The target is a cold shock protein of the CspA family.

Target sequence: MERNFIAEEIRKGDITQIDFENGQGIIIDENGQDIHFQLGDVDDQITLNSKITFEIELHERGLMAVNVKLEREEVKV

Starting antibody Fv, numbered sequentially along each chain: VH: EVQLQQSGAEIVRSGASVKLSCAASGFNYHYELLHWVKQRPEQGLEWIGWIVLGLRMMAYAPKFQGKATMTADTSSNTAYLQLSRLTSEDTAVYFCNGPLNPFFGPETIYWGQGTTLTVSS VL: DVLMTQTPLSLPVSLGDQASISCRSSQSLLDSYGNTSLEWYLQKPGQSPKLLIYKVSNRASGVPDRFSGSGSGTDFTLKISRVEAEDLGVYYCFQIRGDRGTFGGGTKLEIK

Backbone model:
């Protein structure tokens, strides 16, 4: 239960790097801090400087951004 | 250039506590794991735990829960290892290490130079 | 916790020999993302350990190609094709599947 700890907070950031050869990228968060993500886990079309939301998941050697999505306007239904 | 600079050697009495430091430079460790490792004289490596400097996230090996306390100061990019209720079994070299960037950076992990702790009677 | 069993404890060699070191885990190191964080380190006397191999088979920066790693699941091997004097020291495997790491007990590579 404690092995894949996930911080549940939704965070905001900008895409600053994309490595298509290795399928990875870097987000800079609202505090100017870098976190990595994998392209294969992203459903939205993203580019450099895309504004996104993400969550943090613990992986074997570090933290990763997961559930990376383009930031959207709030929509009430 | 990335460096992990550890604090100097310590000689501390049995029963006391000590706080060792590992200062990172050349890299932002905010979302990265920094590991602590113990090596007793003439012995192998023992994993103590990891801490994420920018968050309240950490894990300890069961053997070190209650013995070791990891903390961090994000403004100085420094990790700390506090050892309590010292005994002769705590006499060891203590290392820190951390992944620089396993996805994009150089494919290596930097190690601090180690801090020798000697626990005296 | 994951136990790591490393064999042999001591491996005497002549310079130029091939050396092979085994590491076994008590459970599979394959994670749900298809990664296996199994690493090999060399510690020379009086020095900090240095990374040789990460993710089973990838050589770290600056590591000579005579070092190779292989294996999967629970069984892993480090091979040195032609041992040189600079390769002498203690080798450790390390795993970090999930949130907790474990070192193997070490293998001392030494001259016969």
């Amino acid at each position: 239960m404690e092995r894949n700890f996930i911080a549940e907070e939704i965070r905001k950031g900008d895409i600053t790097q994309i490595d298509f050869e290795n399928g990875q990228g870097i987000i800079i968060d609202e505090n100017g801090q870098d976190i990595h993500f994998q392209l294969g886990d992203v459903d939205d079309q993203i580019t450099l400087n895309s504004k996104i939301t993400f969550e943090i998941e613990l992986h074997e050697r570090g933290l990763m951004a997961v559930n990376v999505k383009l930031e959207r306007e709030e929509v009430k239904v | 250039e990335v460096q992990l600079q550890q604090s100097g050697a310590e000689i501390v009495r049995s029963g006391a506590s000590v706080k060792l430091s590992c200062a990172a430079s050349g890299f932002n460790y905010h979302y990265e794991l920094l590991h602590w490792v113990k090596q007793r004289p003439e012995q192998g490596l023992e994993w103590i735990g990891w801490i994420v400097l920018g968050l309240r996230m950490m894990a300890y090996a069961p053997k070190f829960q209650g013995k070791a306390t990891m903390t961090a100061d994000t403004s100085s990019n420094t990790a700390y290892l506090q050892l309590s209720r010292l005994t002769s079994e705590d006499t060891a070299v203590y290392f820190c290490n951390g992944p620089l960037n396993p996805f994009f950076g150089p494919e290596t992990i930097y190690w601090g130079q180690g801090t020798t702790l000697t626990v005296s009677s | 916790d994951v136990l790591m069993t490393q064999t042999p404890l001591s491996l005497p060699v002549s310079l130029g020999d091939q050396a092979s070191i085994s590491c076994r885990s008590s459970q599979s190191l394959l994670d749900s993302y298809g990664n296996t964080s199994l690493e090999w380190y060399l510690q020379k006397p009086g020095q900090s350990p240095k990374l040789l191999i990460y993710k089973v088979s990838n050589r770290a920066s600056g590591v000579p190609d005579r070092f190779s790693g292989s294996g999967s699941g629970t069984d892993f091997t480090l091979k040195i094709s032609r041992v040189e004097a600079e390769d002498l020291g203690v080798y450790y495997c390390f795993q970090i599947r999930g949130d907790r790491g474990t070192f193997g007990g070490g293998t001392k590579l030494e001259i016969k």

Every structure and binding effect described here comes from computer prediction, and none has been measured.

## Trial 1: heavy 30, light 33

Heavy His30 rests against target Gln33, and light Tyr33 hydrogen-bonds to target Glu57 and His59. What do heavy p.His30Tyr and light p.Tyr33Arg do?

Result: Predicted binding is stronger, and this becomes the running best. Tyr30 still meets Gln33, while Arg33 stays against His59 and forms salt bridges with target Asp41 and Glu57. A positive charge plausibly suits this acidic patch, though either substitution could contribute.

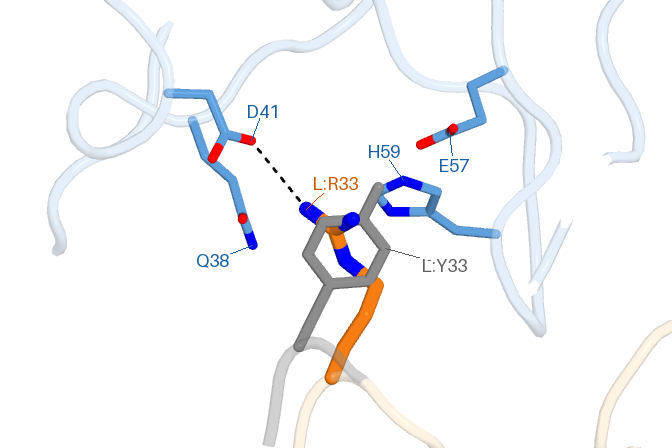
Light p.Tyr33Arg, with the old side chain gray, the new one orange, and target Gln38, Asp41, Glu57 and His59 blue. Dashes in these pictures mark polar contacts in a single prediction; a bond that most other predictions lack is treated as absent in the text.

## Trial 2: heavy 99, 103, 108

Heavy Pro99 grazes target Arg61, heavy Phe103 lies against target Ile26 and His36, and heavy Thr108 has no lasting contact. How do heavy p.Pro99Leu, p.Phe103Leu and p.Thr108Asn fare?

Result: Predicted binding is essentially unchanged, so the running best stands. Leu99 meets Arg61, Leu103 adds target neighbours including Gln17 and Gln24, and Asn108 stays uninvolved. The extra contacts bring no evident gain.

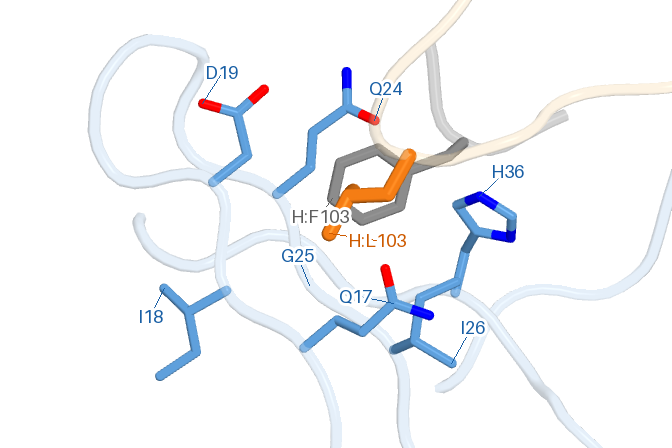
Heavy p.Phe103Leu with target Gln17, Gln24, Ile26 and His36.

## Trial 3: heavy 28, 107, light 31

Heavy Asn28 now only brushes target Gln33, heavy Glu107 makes no steady contact, and light Asp31 sits near target Glu60. What follows from heavy p.Asn28Pro, heavy p.Glu107Ile and light p.Asp31Asn?

Result: The trio is expected to enhance affinity and joins the running best. Asn31 hydrogen-bonds to Glu60 and touches target Glu2, while Pro28 and Ile107 contact little or nothing. Heavy Tyr31 and Leu33 gain backbone hydrogen bonds to target Leu63 and Arg61, respectively. Relief of repulsion between two carboxylates may contribute.

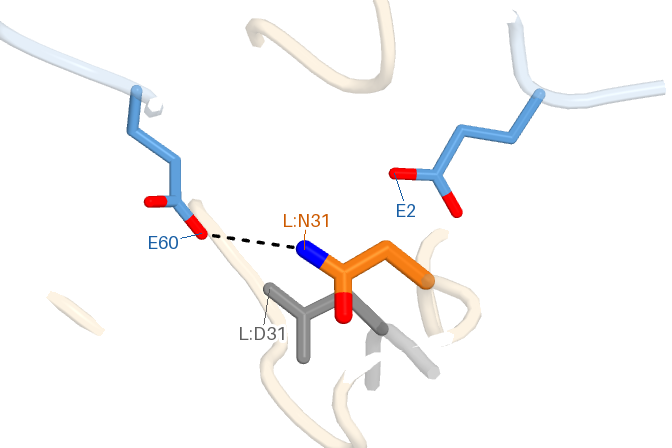
Light p.Asp31Asn with target Glu2 and Glu60.

## Trial 4: heavy 104, light 33

Heavy Phe104 leans on target Gln24 and His36, and light Arg33 engages target Glu57 and His59. What happens with heavy p.Phe104Leu and light p.Arg33Lys?

Result: Predicted binding is weaker, and neither is kept. Lys33 retains the Glu57 salt bridge but loses His59, and Leu104 only skims the target. Charge and hydrophobicity alone may not replace flat guanidinium and aromatic groups.

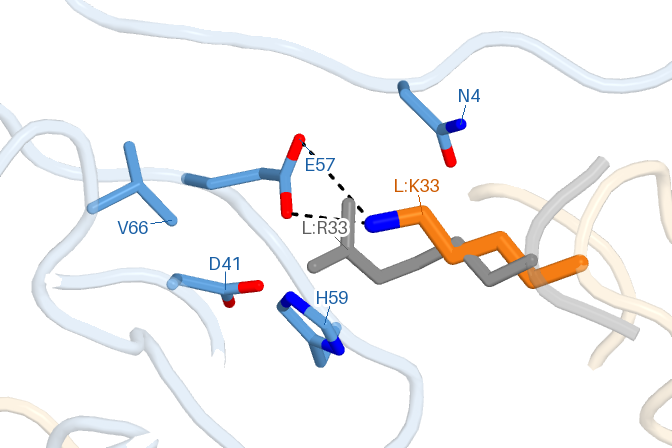
Light p.Arg33Lys with target Glu57 and His59.

## Trial 5: light 31, 33

Light Asn31 hydrogen-bonds to target Glu60, and light Arg33 pairs with target Glu57. How does the interface respond to light p.Asn31Gln and p.Arg33Trp?

Result: Predicted binding is greatly reduced, so the running best holds. Gln31 finds no steady partner, Trp33 touches only target Asn4, and both backbone bonds from trial 3 disappear. The light loop probably needs its polar links to these glutamates.

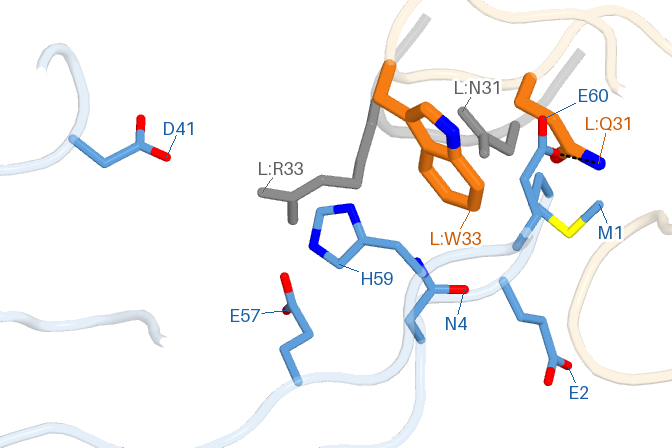
Light p.Arg33Trp and p.Asn31Gln with target Asn4, Glu57, His59 and Glu60.

## Trial 6: heavy 28, 55

Heavy Pro28 grazes target Gln33, and heavy Leu55 contacts target Leu63. What comes of heavy p.Pro28Asn and p.Leu55Glu?

Result: Predicted binding is improved, making this the running best. The restored Asn28 hydrogen-bonds to Gln33. Glu55 forms a salt bridge with target Arg11 while touching target Ile56 and Leu63. Glutamate seems to suit this boundary, its carbons meeting nonpolar residues and its tip a positive charge, though Asn28 may share the credit.

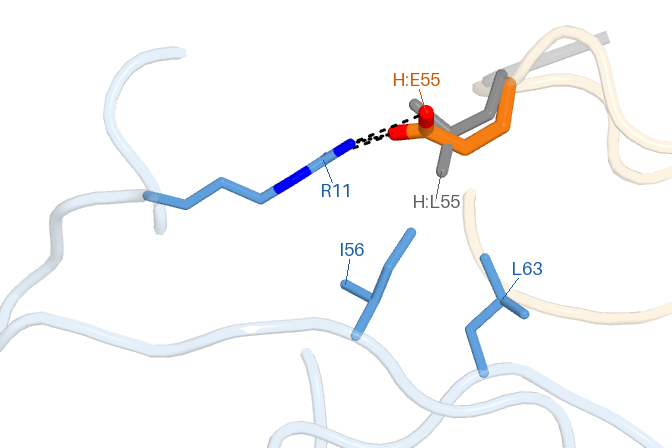
Heavy p.Leu55Glu with target Arg11, Ile56 and Leu63.

## Trial 7: heavy 33, 103

Heavy Leu33 touches target Leu58, Arg61 and Gly62, and heavy Phe103 now spans target His36, His59 and Gly62 through Met64. What do heavy p.Leu33Val and p.Phe103Ile change?

Result: The pair is expected to reduce affinity and is dropped. Val33 keeps only Gly62, losing the backbone bond to Arg61, and Ile103 touches only target Ile26. The smaller side chains may leave the centre underfilled.

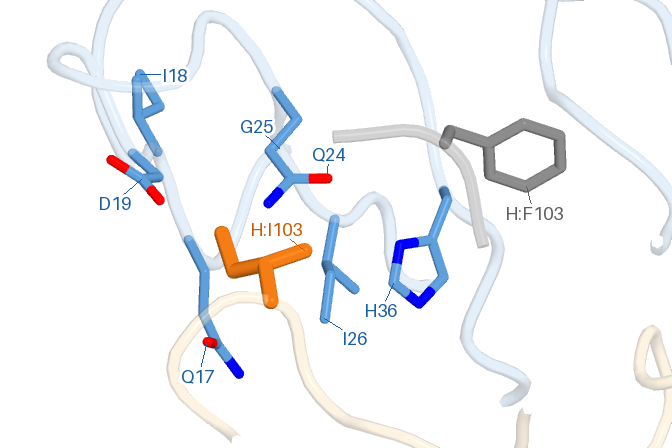
Heavy p.Phe103Ile with target Gln24, Ile26 and His36, the old binder overlaid on the new pose.

## Trial 8: heavy 99, 103

Heavy Pro99 now rests on target Arg61, while heavy Phe103 bridges target His36 and Met64. What about heavy p.Pro99Leu with p.Phe103Ile?

Result: Predicted binding is weaker, leaving the running best in place. Leu99 keeps Arg61, but Ile103 shifts to target Gln17 through Asp19 and Gln24 through Ile26. That surface apparently cannot repay the contacts lost, although a similar pair was tolerated in the earlier design of trial 2.

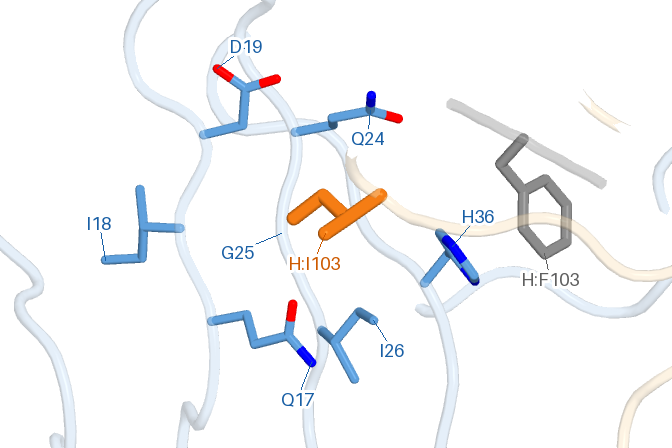
Heavy p.Phe103Ile with target Gln17, Asp19, Gln24 and Ile26, the old binder overlaid on the new pose.

## Trial 9: heavy 33, 99, 103

Heavy Leu33, Pro99 and Phe103 all touch the target loop around Arg61. How do heavy p.Leu33Val, p.Pro99Leu and p.Phe103Ile behave together?

Result: Predicted binding is again reduced, and none is adopted. Val33 and Leu99 touch Arg61, but the backbone bond is gone and Ile103 shifts as before. Isoleucine is common to these three setbacks, which casts suspicion on it, though it is never tested alone.

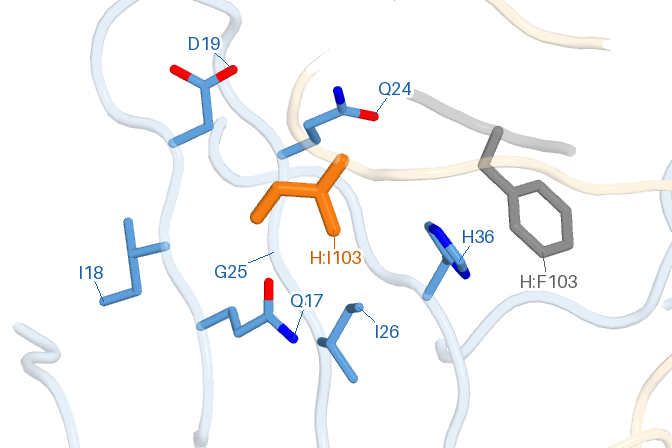
Heavy p.Phe103Ile with target Gln17, Ile18, Gln24 and Gly25, the old binder overlaid on the new pose.

## Trial 10: heavy 35, 102, 104

Heavy His35 hydrogen-bonds to target Arg61, heavy Pro102 lies against it, and heavy Phe104 covers target Gln24, His36 and Gln38. Where do heavy p.His35Gln, p.Pro102Tyr and p.Phe104Ser lead?

Result: Predicted binding is far weaker, and all are discarded. Gln35 scarcely reaches Arg61, Tyr102 meets Gln24 instead, and Ser104 has no lasting contact. Loosening two anchors at once probably explains the large drop.

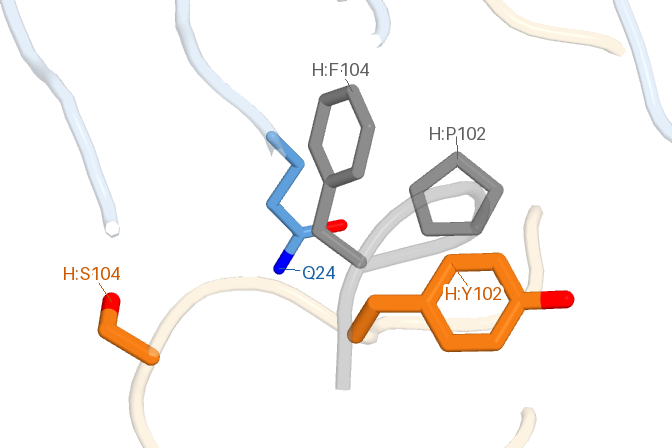
Heavy p.Phe104Ser and p.Pro102Tyr with target Gln24, the old binder overlaid on the new pose.

## Trial 11: heavy 33, 104, light 32

Heavy Leu33 holds target Arg61, heavy Phe104 touches target His36, and light Ser32 hydrogen-bonds to target Glu2 and Asn4. What do heavy p.Leu33Val, heavy p.Phe104Tyr and light p.Ser32Ala bring?

Result: They are expected to reduce affinity and are not kept. Val33 touches only target Gly62, Tyr104 moves to target Asp19, and Ala32, lacking a hydroxyl, retains only a backbone bond to Glu2. Any of these losses could matter.

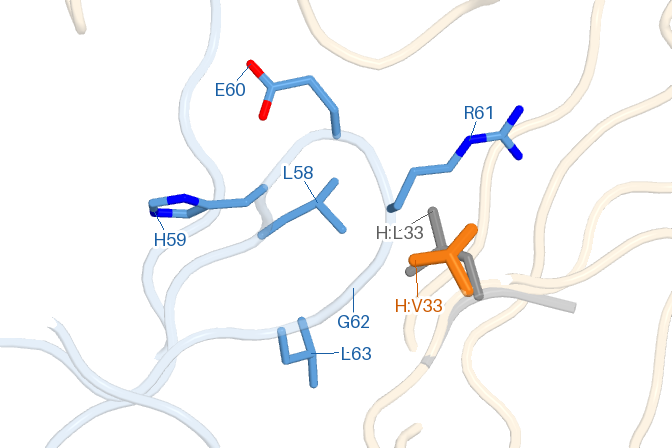
Heavy p.Leu33Val with target Leu58, Arg61 and Gly62.

## Trial 12: heavy 109, light 39

Heavy Ile109 flanks target Arg61, and light Glu39 forms a salt bridge with it. What is the effect of heavy p.Ile109Gln and light p.Glu39Asp?

Result: Predicted binding is reduced, so the running best remains. Asp39 preserves the salt bridge, but Gln109 loses contact, and heavy Leu33 and Pro99 also lose links to Arg61. This arginine seems to need close packing as well as a countercharge.

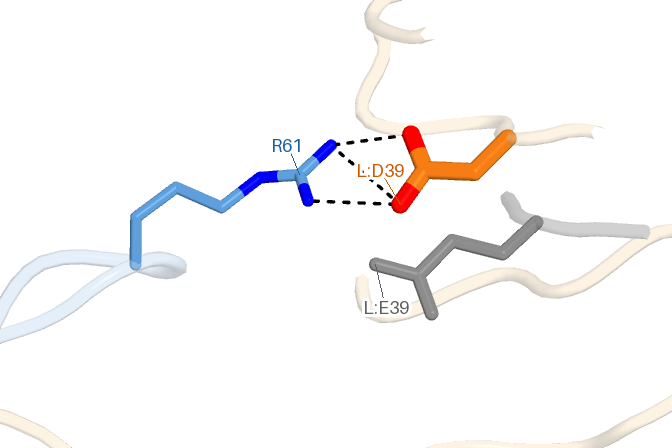
Light p.Glu39Asp with target Arg61.

## Trial 13: heavy 30, 109, light 96

Heavy Tyr30, heavy Ile109 and light Ile96 touch target Gln33, Arg61 and Glu60, respectively. How do heavy p.Tyr30Lys, heavy p.Ile109Val and light p.Ile96Val compare?

Result: Predicted binding is much weaker, and the set is dropped. Lys30 gains a salt bridge with target Asp29 but approaches positive target Arg11. Both valines, one carbon shorter, hardly reach their partners. Repulsion and looser packing may add up.

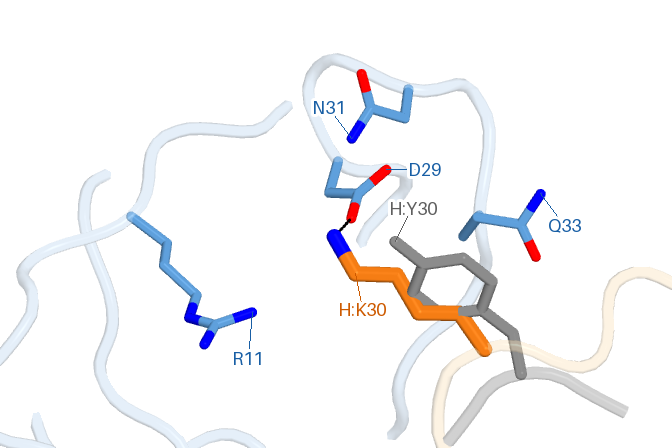
Heavy p.Tyr30Lys with target Arg11, Asp29 and Gln33.

## Trial 14: heavy 31, 99

Heavy Tyr31 hydrogen-bonds to target Asp29 and lies along target Gln33 through Ile35 and Leu63, while heavy Pro99 meets target Arg61. What happens with heavy p.Tyr31Arg and p.Pro99Val?

Result: The pair is expected to reduce affinity and is set aside. Val99 keeps its contact. Arg31 pairs with Asp29 but loses Leu63 and, like Lys30, sits near target Arg11, which probably offsets the salt bridge.

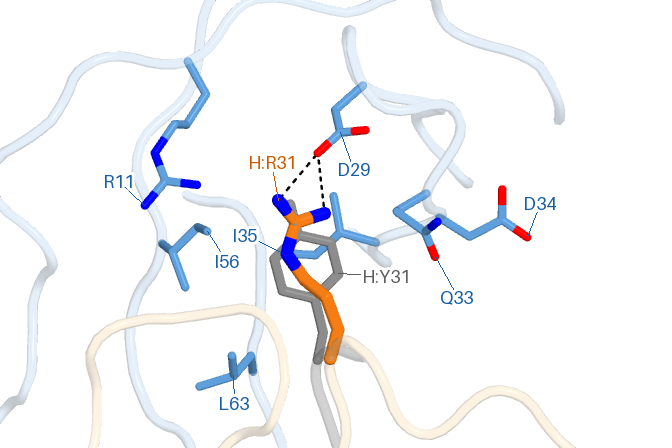
Heavy p.Tyr31Arg with target Arg11, Asp29, Ile35 and Leu63.

## Trial 15: heavy 31, 104

Heavy Tyr31 links target Asp29 and Leu63, and heavy Phe104 covers target Gln24, His36 and Gln38. What follows from heavy p.Tyr31Gln and p.Phe104Leu?

Result: Predicted binding is weaker, and the running best stays. Gln31 keeps target Ile35 and the Leu63 backbone bond but loses Asp29. Leu104 touches only target Asn22 and Gln24. The broad rings likely cover these surfaces better.

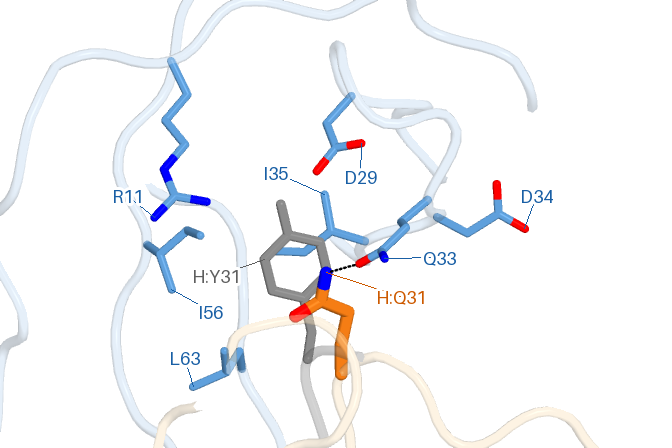
Heavy p.Tyr31Gln with target Asp29, Ile35 and Leu63.

## Trial 16: heavy 97, 99

Heavy Asn97 brushes target Arg61, and heavy Pro99 rests against it. What do heavy p.Asn97Tyr and p.Pro99Ala do?

Result: Predicted binding is reduced, and neither is retained. Both new residues lack steady contacts, and heavy Ile109 also loses Arg61, suggesting that the pocket around it loosens.

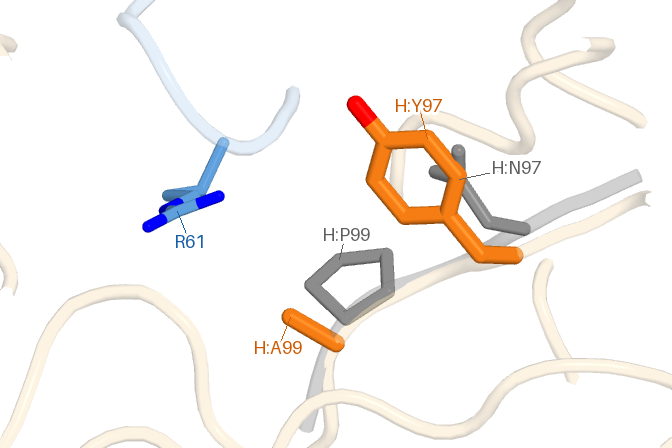
Heavy p.Pro99Ala and p.Asn97Tyr with target Arg61.

## The overall best design

The best design comes from trial 6 and carries heavy p.His30Tyr, p.Leu55Glu and p.Glu107Ile with light p.Asp31Asn and p.Tyr33Arg. Its predicted binding is far stronger than the starting design's, with moderate confidence in the modelled interface.

Final sequence: VH: EVQLQQSGAEIVRSGASVKLSCAASGFNYYYELLHWVKQRPEQGLEWIGWIVLGERMMAYAPKFQGKATMTADTSSNTAYLQLSRLTSEDTAVYFCNGPLNPFFGPITIYWGQGTTLTVSS VL: DVLMTQTPLSLPVSLGDQASISCRSSQSLLNSRGNTSLEWYLQKPGQSPKLLIYKVSNRASGVPDRFSGSGSGTDFTLKISRVEAEDLGVYYCFQIRGDRGTFGGGTKLEIK

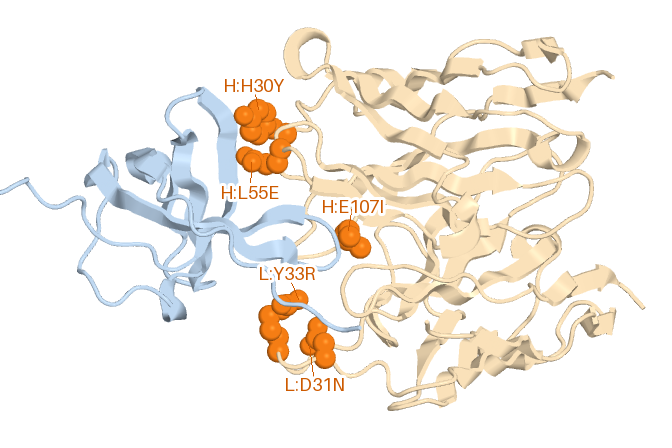
The final complex, with the target pale blue, the binder pale orange, and side chains that differ from the start as orange spheres.

## What the target wants

The predictions favor enclosing target Arg61 with a countercharge from light Glu39, hydrogen bonds from heavy His35 and light Tyr41, and nonpolar packing from heavy Leu33, Pro99, Pro102, Ile107 and Ile109. They favor aromatic rings at heavy 31, 103 and 104, with Tyr31 also bonding to target Asp29.

Around this core, they favor arginine at light 33 near the target's glutamates, small neutral hydrogen-bonding residues at light 31 and 32, and glutamate at heavy 55 opposite target Arg11.

They disfavor an acid beside target Glu60, positive charges at heavy 30 or 31, and shorter side chains around target Arg61. Because substitutions always come in groups, each preference remains an inference.